Interviewer: The target is ribonuclease P/MRP protein subunit POP5 from Microbotryomycetes: MVRFKHRYLLLHLLFPAAVDLDPLRREANADQPPSAESTFTPPHLSESSLISLLRDSLSVNFGDIGAGEVGGTFSIKYLSPSTSTVIIRVSREHFRTLWAALTLLRKVGGQECVARVVHVSGTIRKTQHAAIAHDRTQILLSAARKRSAAARQRKREATKPVETGAEDEVVEKQLLASEEKIMAMEA

The starting minibinder is: QSKENYKKYLELLDKLSKMIRKTTSEKSREKVIDLIFERNNPAGDGFNSSKELKQLDELIEELEKEIDQ

The two are predicted to dock like this:
Amino acid sequence: MVRFKHRYLLLHLLFPAAVDLDPLRREANADQPPSAESTFTPPHLSESSLISLLRDSLSVNFGDIGAGEVGGTFSIKYLSPSTSTVIIRVSREHFRTLWAALTLLRKVGGQECVARVVHVSGTIRKTQHAAIAHDRTQILLSAARKRSAAARQRKREATKPVETGAEDEVVEKQLLASEEKIMAMEA
Amino acid sequence: QSKENYKKYLELLDKLSKMIRKTTSEKSREKVIDLIFERNNPAGDGFNSSKELKQLDELIEELEKEIDQ
């Protein structure tokens, strides 16, 4: 049996202020602009600030000894603030403890945040493929929400349809940039 | 309703954090980590599902009693 020495955690940072968490409210507010998305500015994150947050969470929840054992065994391999995607490499022996510390995070950059591990792999290539698929889904969902909100706004204002060709080009550019950045990351 | 489920989910995370911090037993700590690892679905339908939040709350209460022994 082949045993990988490390685990790659694909992490999505969900900011409730940016996301409508009530599907019934979304349907009820279909004629209103999505104010949370239009006014929310994600916090600027650096790898060093995220490492500090994780070490603090490890120390608070697992004590200084546990934080010392885990804190030296992880590194951030990819960070995309625009898609809230992070890839963390951690030793096989400690990935469950790091996962728990990630789950118990309450705020990132001063904003309420839910950190969710969406994929775990022993190899960087499987993680890259999962990250590309995840980012693609997020980009396409964001574009679909914007298109739907624009259509509702045009009905209320009785304005001419917006040309969709420019929007498709922006989306395609975002998809290519995401894939390029993910594939450029080092093991 | 979704905000209420989200707030309940955060309360349950606080309970789990307290349990990990208070336990001195490696076996009990692993049980709490297992609960976090296998039952946590914050981005899915977890905090939109009052049933799943109630089940998690009940599991946390049972584990608290076990650890307090």

Designer: All structures and binding effects here are inferred by computation, not observed.

Interviewer: What does L10K/I33W/F37M/F47Y do to the binder?

Designer: It is predicted to be neutral, so the starting design remains the incumbent, our best so far. K10 forms a salt bridge with target E112 but sits near the like charge of target R106. W33 keeps target F62 and loses R96, while M37 and Y47 retain their predecessors' partners. Gains and losses may cancel.

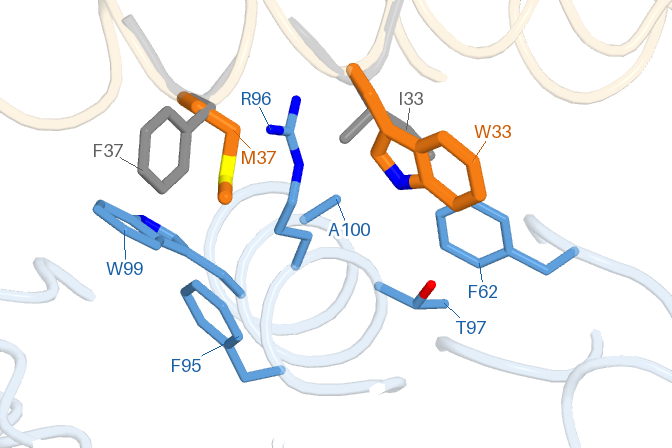
I33W and F37M near target F62, R96 and W99, with old side chains gray, new ones orange and target residues blue. In every panel, a dashed line is a polar contact in that particular model; the text follows the consensus of the predictions, so the two can differ.

Interviewer: And Y6F alone?

Designer: It is predicted to improve binding, and it becomes the incumbent. In the first helix, Y6 rests against target P16 and V114; F6 keeps both and adds L14 and V19. Removing the hydroxyl probably lets the ring settle better into this nonpolar patch.

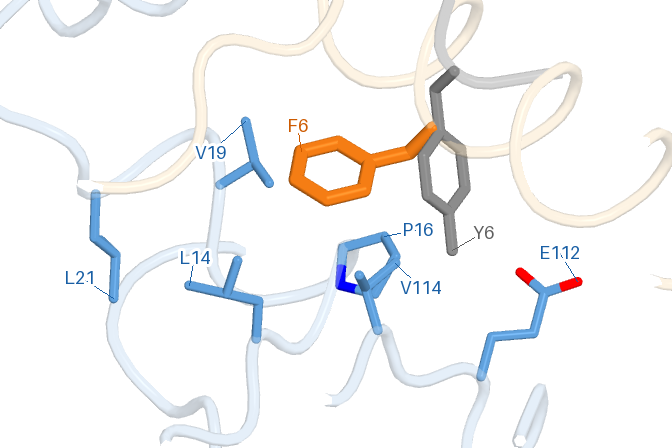
Y6F among target L14, P16, V19 and V114.

Interviewer: How does L13A/D14P fare on that background?

Designer: It brings a large predicted loss, and we keep the incumbent. Binder L13 lies against target R106, and D14 forms a salt bridge with it. The mutant cannot be placed reliably, so its contacts are unknown. Alanine removes bulk, while proline removes the charge and may distort the first helix; either could contribute.

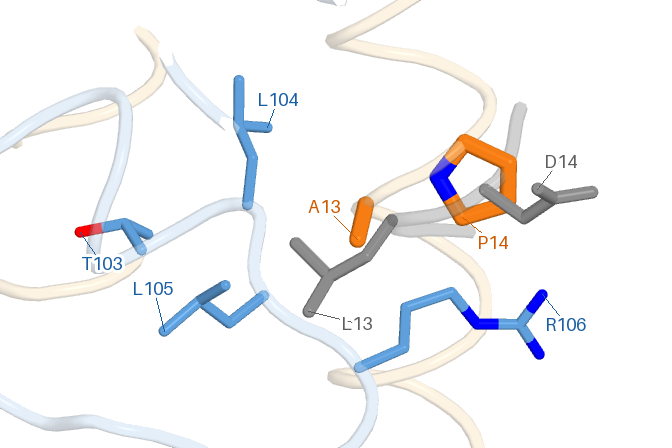
L13A and D14P beside target L104 and R106.

Interviewer: What about Q1F/F6L/I20F/R21A?

Designer: The modelled interaction gets much weaker, so it is dropped. F1 finds target R116, but L6 loses target V19, F20 loses L104, and A21 no longer reaches V60. Binder F47 also leaves target L14 and V114. The nonpolar fit seems to suffer in several places, with no single mutation clearly responsible.

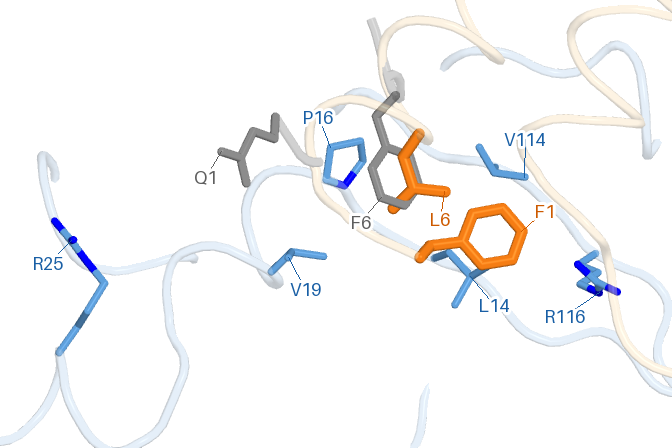
F6L and Q1F with target L14, P16, V19, V114 and R116.

Interviewer: And K7Q/R29K?

Designer: Predicted binding is essentially unchanged, as is the incumbent. Position 7 trades a salt bridge with target E112 for a hydrogen bond. In the second helix, R29 only grazes the target, whereas K29 lies against its F62 and hydrogen-bonds to its N61 backbone. These exchanges may balance.

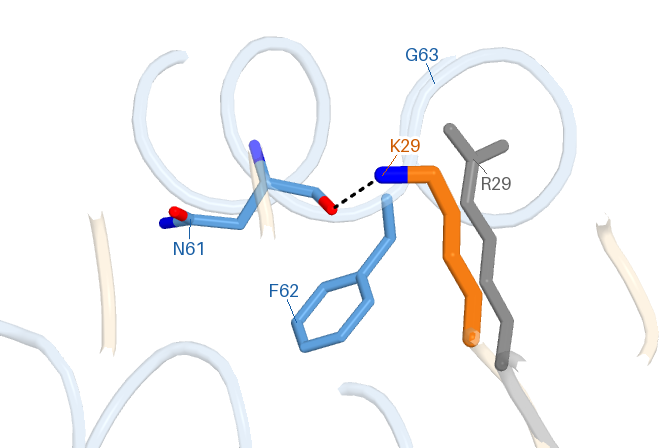
R29K beside target N61, F62 and G63.

Interviewer: What happens with Y9H/L16K/D34E/P42R?

Designer: It is predicted to destabilize the complex greatly and is discarded. In the incumbent, Y9 touches target V114, L16 touches L104, D34 pairs with R96, and the loop's P42 meets W99 and V118. No dependable bound arrangement emerges for the mutant. Putting charges at the nonpolar positions 16 and 42 is a plausible cause.

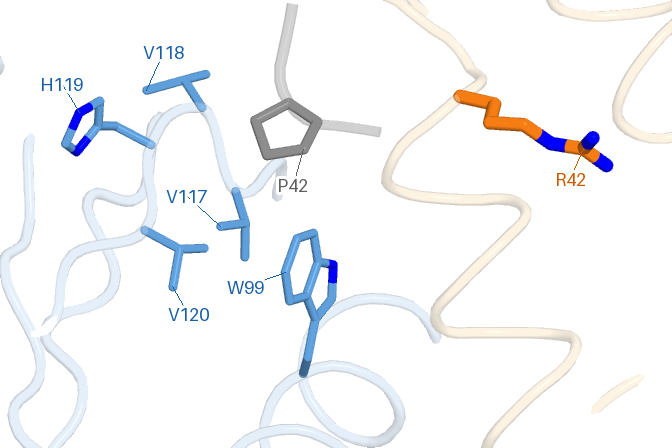
P42R, overlaid on the earlier pose, near target W99 and V118.

Interviewer: How about L10M/I36A/F37W/F47L?

Designer: This is predicted to be strongly deleterious, and the incumbent stays. Binder L10 meets target R106, E112 and V114, while I36 and F37 cover the target helix carrying W99, A100 and T103. Binder F47 reaches target L14, V114 and R116. The mutant's placement is too uncertain to interpret, but shrinking 36 and 47 while enlarging 37 could spoil the fit.

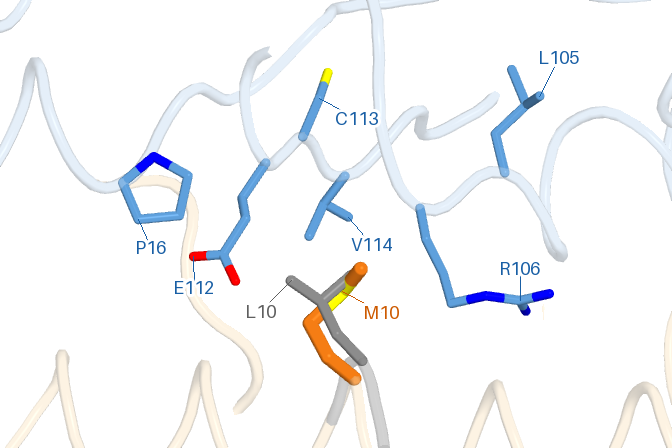
L10M near target R106, E112 and V114.

Interviewer: And R21Q/F37I?

Designer: The pair is predicted to stabilize the complex substantially, making it the incumbent. Q21 keeps target V60 and adds N61. I37 retains target R96 and W99 but exchanges F95 for A100. Binder I33 now reaches target A100 too, and binder E30 pairs with target R96. The smaller, branched isoleucine may seat the second helix better, though the two mutations share the credit.

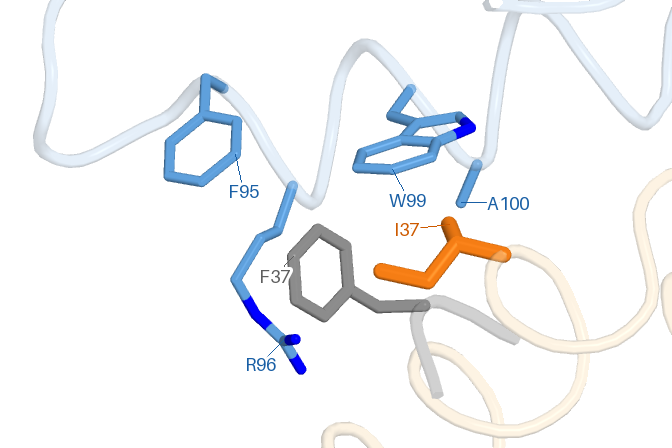
F37I against target F95, R96, W99 and A100.

Interviewer: What does N40D/E52K add?

Designer: No appreciable change is predicted, so neither is kept. The loop's N40 only brushes target W99 and T103, and D40 has no lasting partner. Position 52, in the third helix, is off the interface with either charge.

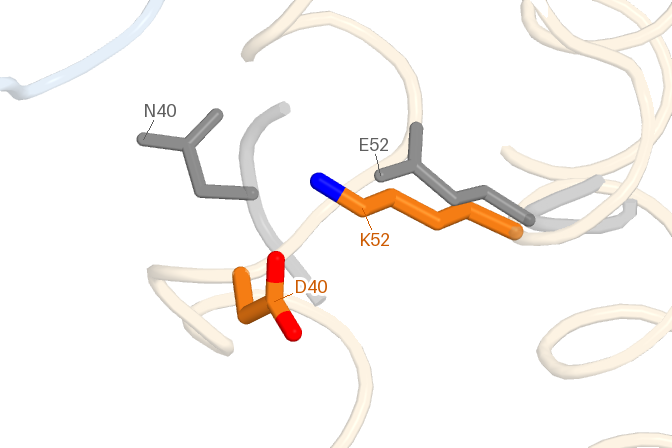
N40D and E52K, with the old binder overlaid on the new pose and no target residue close enough to draw.

Interviewer: And R29Q/I33L?

Designer: It is predicted to impair binding and is set aside. Q29 gives up the contact R29 makes with target F62. L33 keeps target F62 and R96 but shifts from A100 to T97, and binder S17 and I36 both lose target L104. Even a swap between isomers may change how a helix sits, although R29Q could also be responsible.

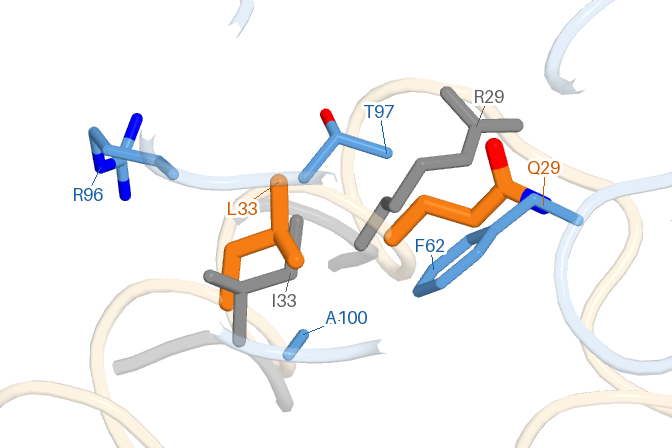
I33L and R29Q with target F62, R96, T97 and A100.

Interviewer: What about I36Q/F47L?

Designer: The predicted loss is large, leaving the incumbent in place. I36 covers target A100, T103 and L104; Q36 hydrogen-bonds to T103 but loses L104. L47 keeps target V114 and trades P16 for R116. The hydrogen bond probably cannot repay the lost nonpolar contact. Both mutants altering 36 and 47 fare badly in prediction, but neither separates the two positions.

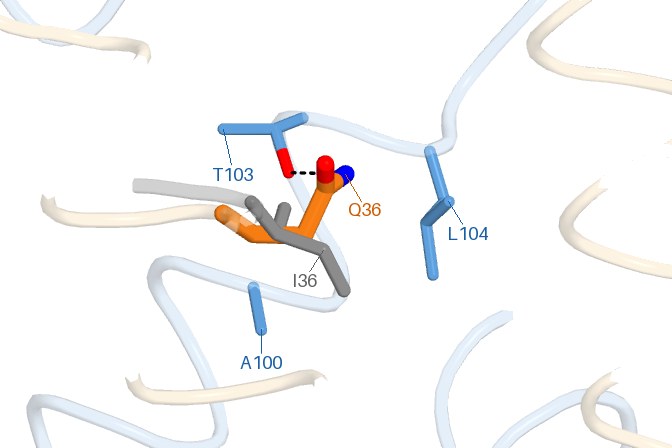
I36Q beside target A100, T103 and L104.

Interviewer: How does N41I/G44I/D45A/D68N do?

Designer: It is predicted to be neutral and is not adopted. The binder's loop loses N41's contact and G44's backbone hydrogen bond with target R116, plus D45's faint touch on target L14. Position 68 stays off the interface. Those loop contacts appear dispensable.

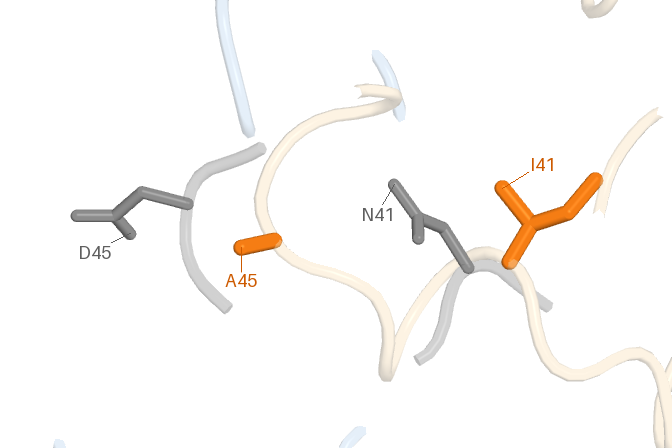
D45A and N41I, with the old binder overlaid on the new pose and no target residue close enough to draw.

Interviewer: And K3R/L16K?

Designer: The modelled interaction becomes far weaker, so the incumbent stands. Binder K3 has no lasting target partner and L16 only skims target L104, so their contacts explain little, and the mutant has no trustworthy placement. L16K recurs from an earlier large predicted loss. Lysine there might disturb the binder's own core, but it is never tested alone.

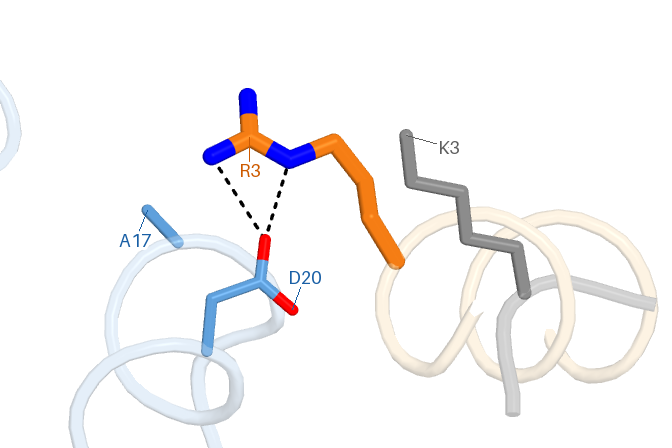
K3R near target A17 and D20.

Interviewer: What does D14E/G44A do?

Designer: Predicted binding holds level, and neither is carried forward. E14 preserves the salt bridge with target R106, suggesting that either acid length serves. A44 loses the backbone hydrogen bond to target R116, again at no evident cost.

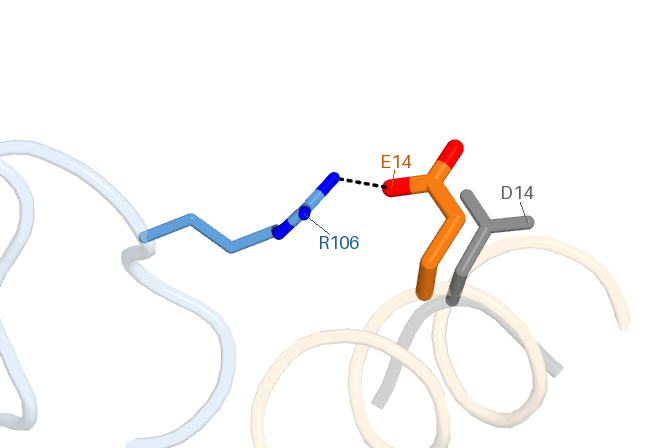
D14E beside target R106.

Interviewer: And G46A?

Designer: It makes no real predicted difference, and the incumbent keeps its glycine. G46 lightly brushes target L14 and R116, and A46 just R116. This loop position seems to have room for a methyl group but no use for it.

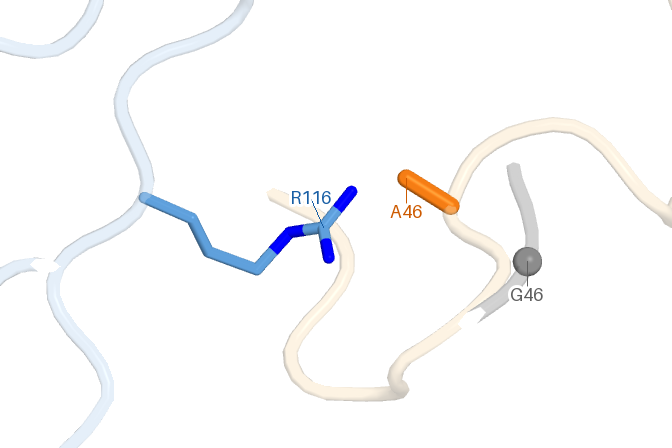
G46A near target R116, with the old binder overlaid on the new pose.

Interviewer: What about I20L?

Designer: That is predicted to be neutral, so I20 stays. Both side chains rest against target N61 and F62, which suggests that this spot accepts either aliphatic shape.

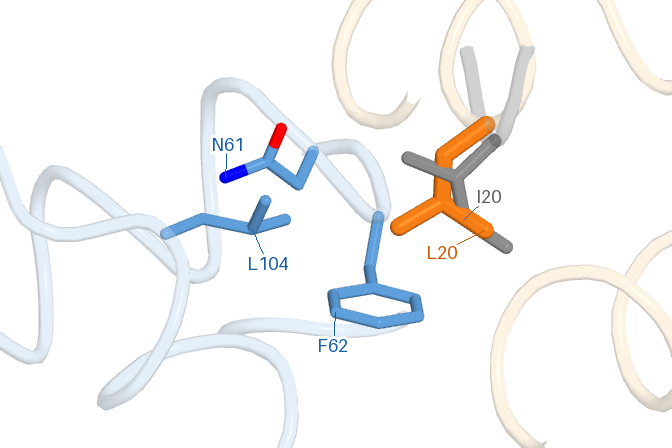
I20L with target N61, F62 and L104.

Interviewer: And S2M/L10Q/D34W/E58R?

Designer: It is predicted to be beneficial and becomes the incumbent. M2 reaches target V19 where serine had no partner, and Q10 maintains leucine's contact with target R106. Neither W34 nor R58 holds a target contact. Binder D34 and E30 lose their salt bridges with target R96, while binder D45 gains one with target R25. Extra nonpolar coverage from M2 could help, but no mutation is isolated.

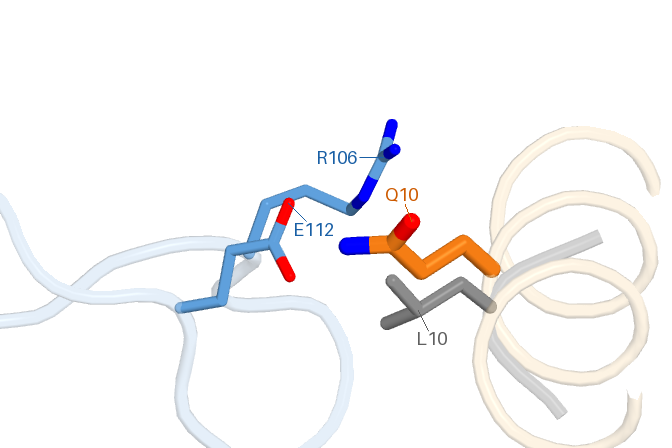
L10Q near target R106 and E112.

Interviewer: Which design is best overall?

Designer: That one, with a large predicted gain over the start and a confidently modelled interface. It carries S2M/Y6F/L10Q/R21Q/D34W/F37I/E58R: QMKENFKKYQELLDKLSKMIQKTTSEKSREKVIWLIIERNNPAGDGFNSSKELKQLDRLIEELEKEIDQ

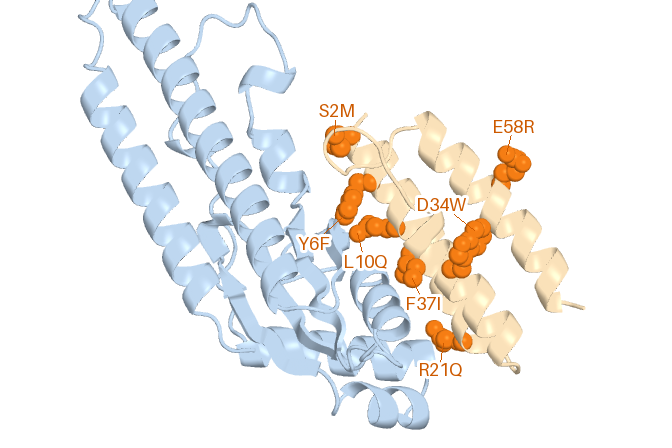
The final complex, with the target pale blue, the binder pale orange and side chains that differ from the start as orange spheres.

Interviewer: So what does this target want from a binder?

Designer: The predictions favor well-fitted nonpolar side chains on two patches. The one formed by target L14, P16, V19 and V114 takes phenylalanines at binder 6 and 47, with methionine at 2 alongside. Phenylalanine over tyrosine at 6 is the only predicted gain traced to a single mutation.

The other patch spans target F62 and the helix from R96 to L104. It suits isoleucines at binder 33, 36 and 37, leucine at 13, and either at 20. Around its edge, the favored design has glutamine at 21 against target V60 and N61, and an acid at 14 paired with target R106. Salt bridges to target R96 seem optional, and binder 40, 41 and 44 to 46 tolerate the changes tried.

The predictions argue against lysine at 16, proline at 14, a small or polar residue at 36, and leucine at 47, though each of these warnings comes from mutations made in combination.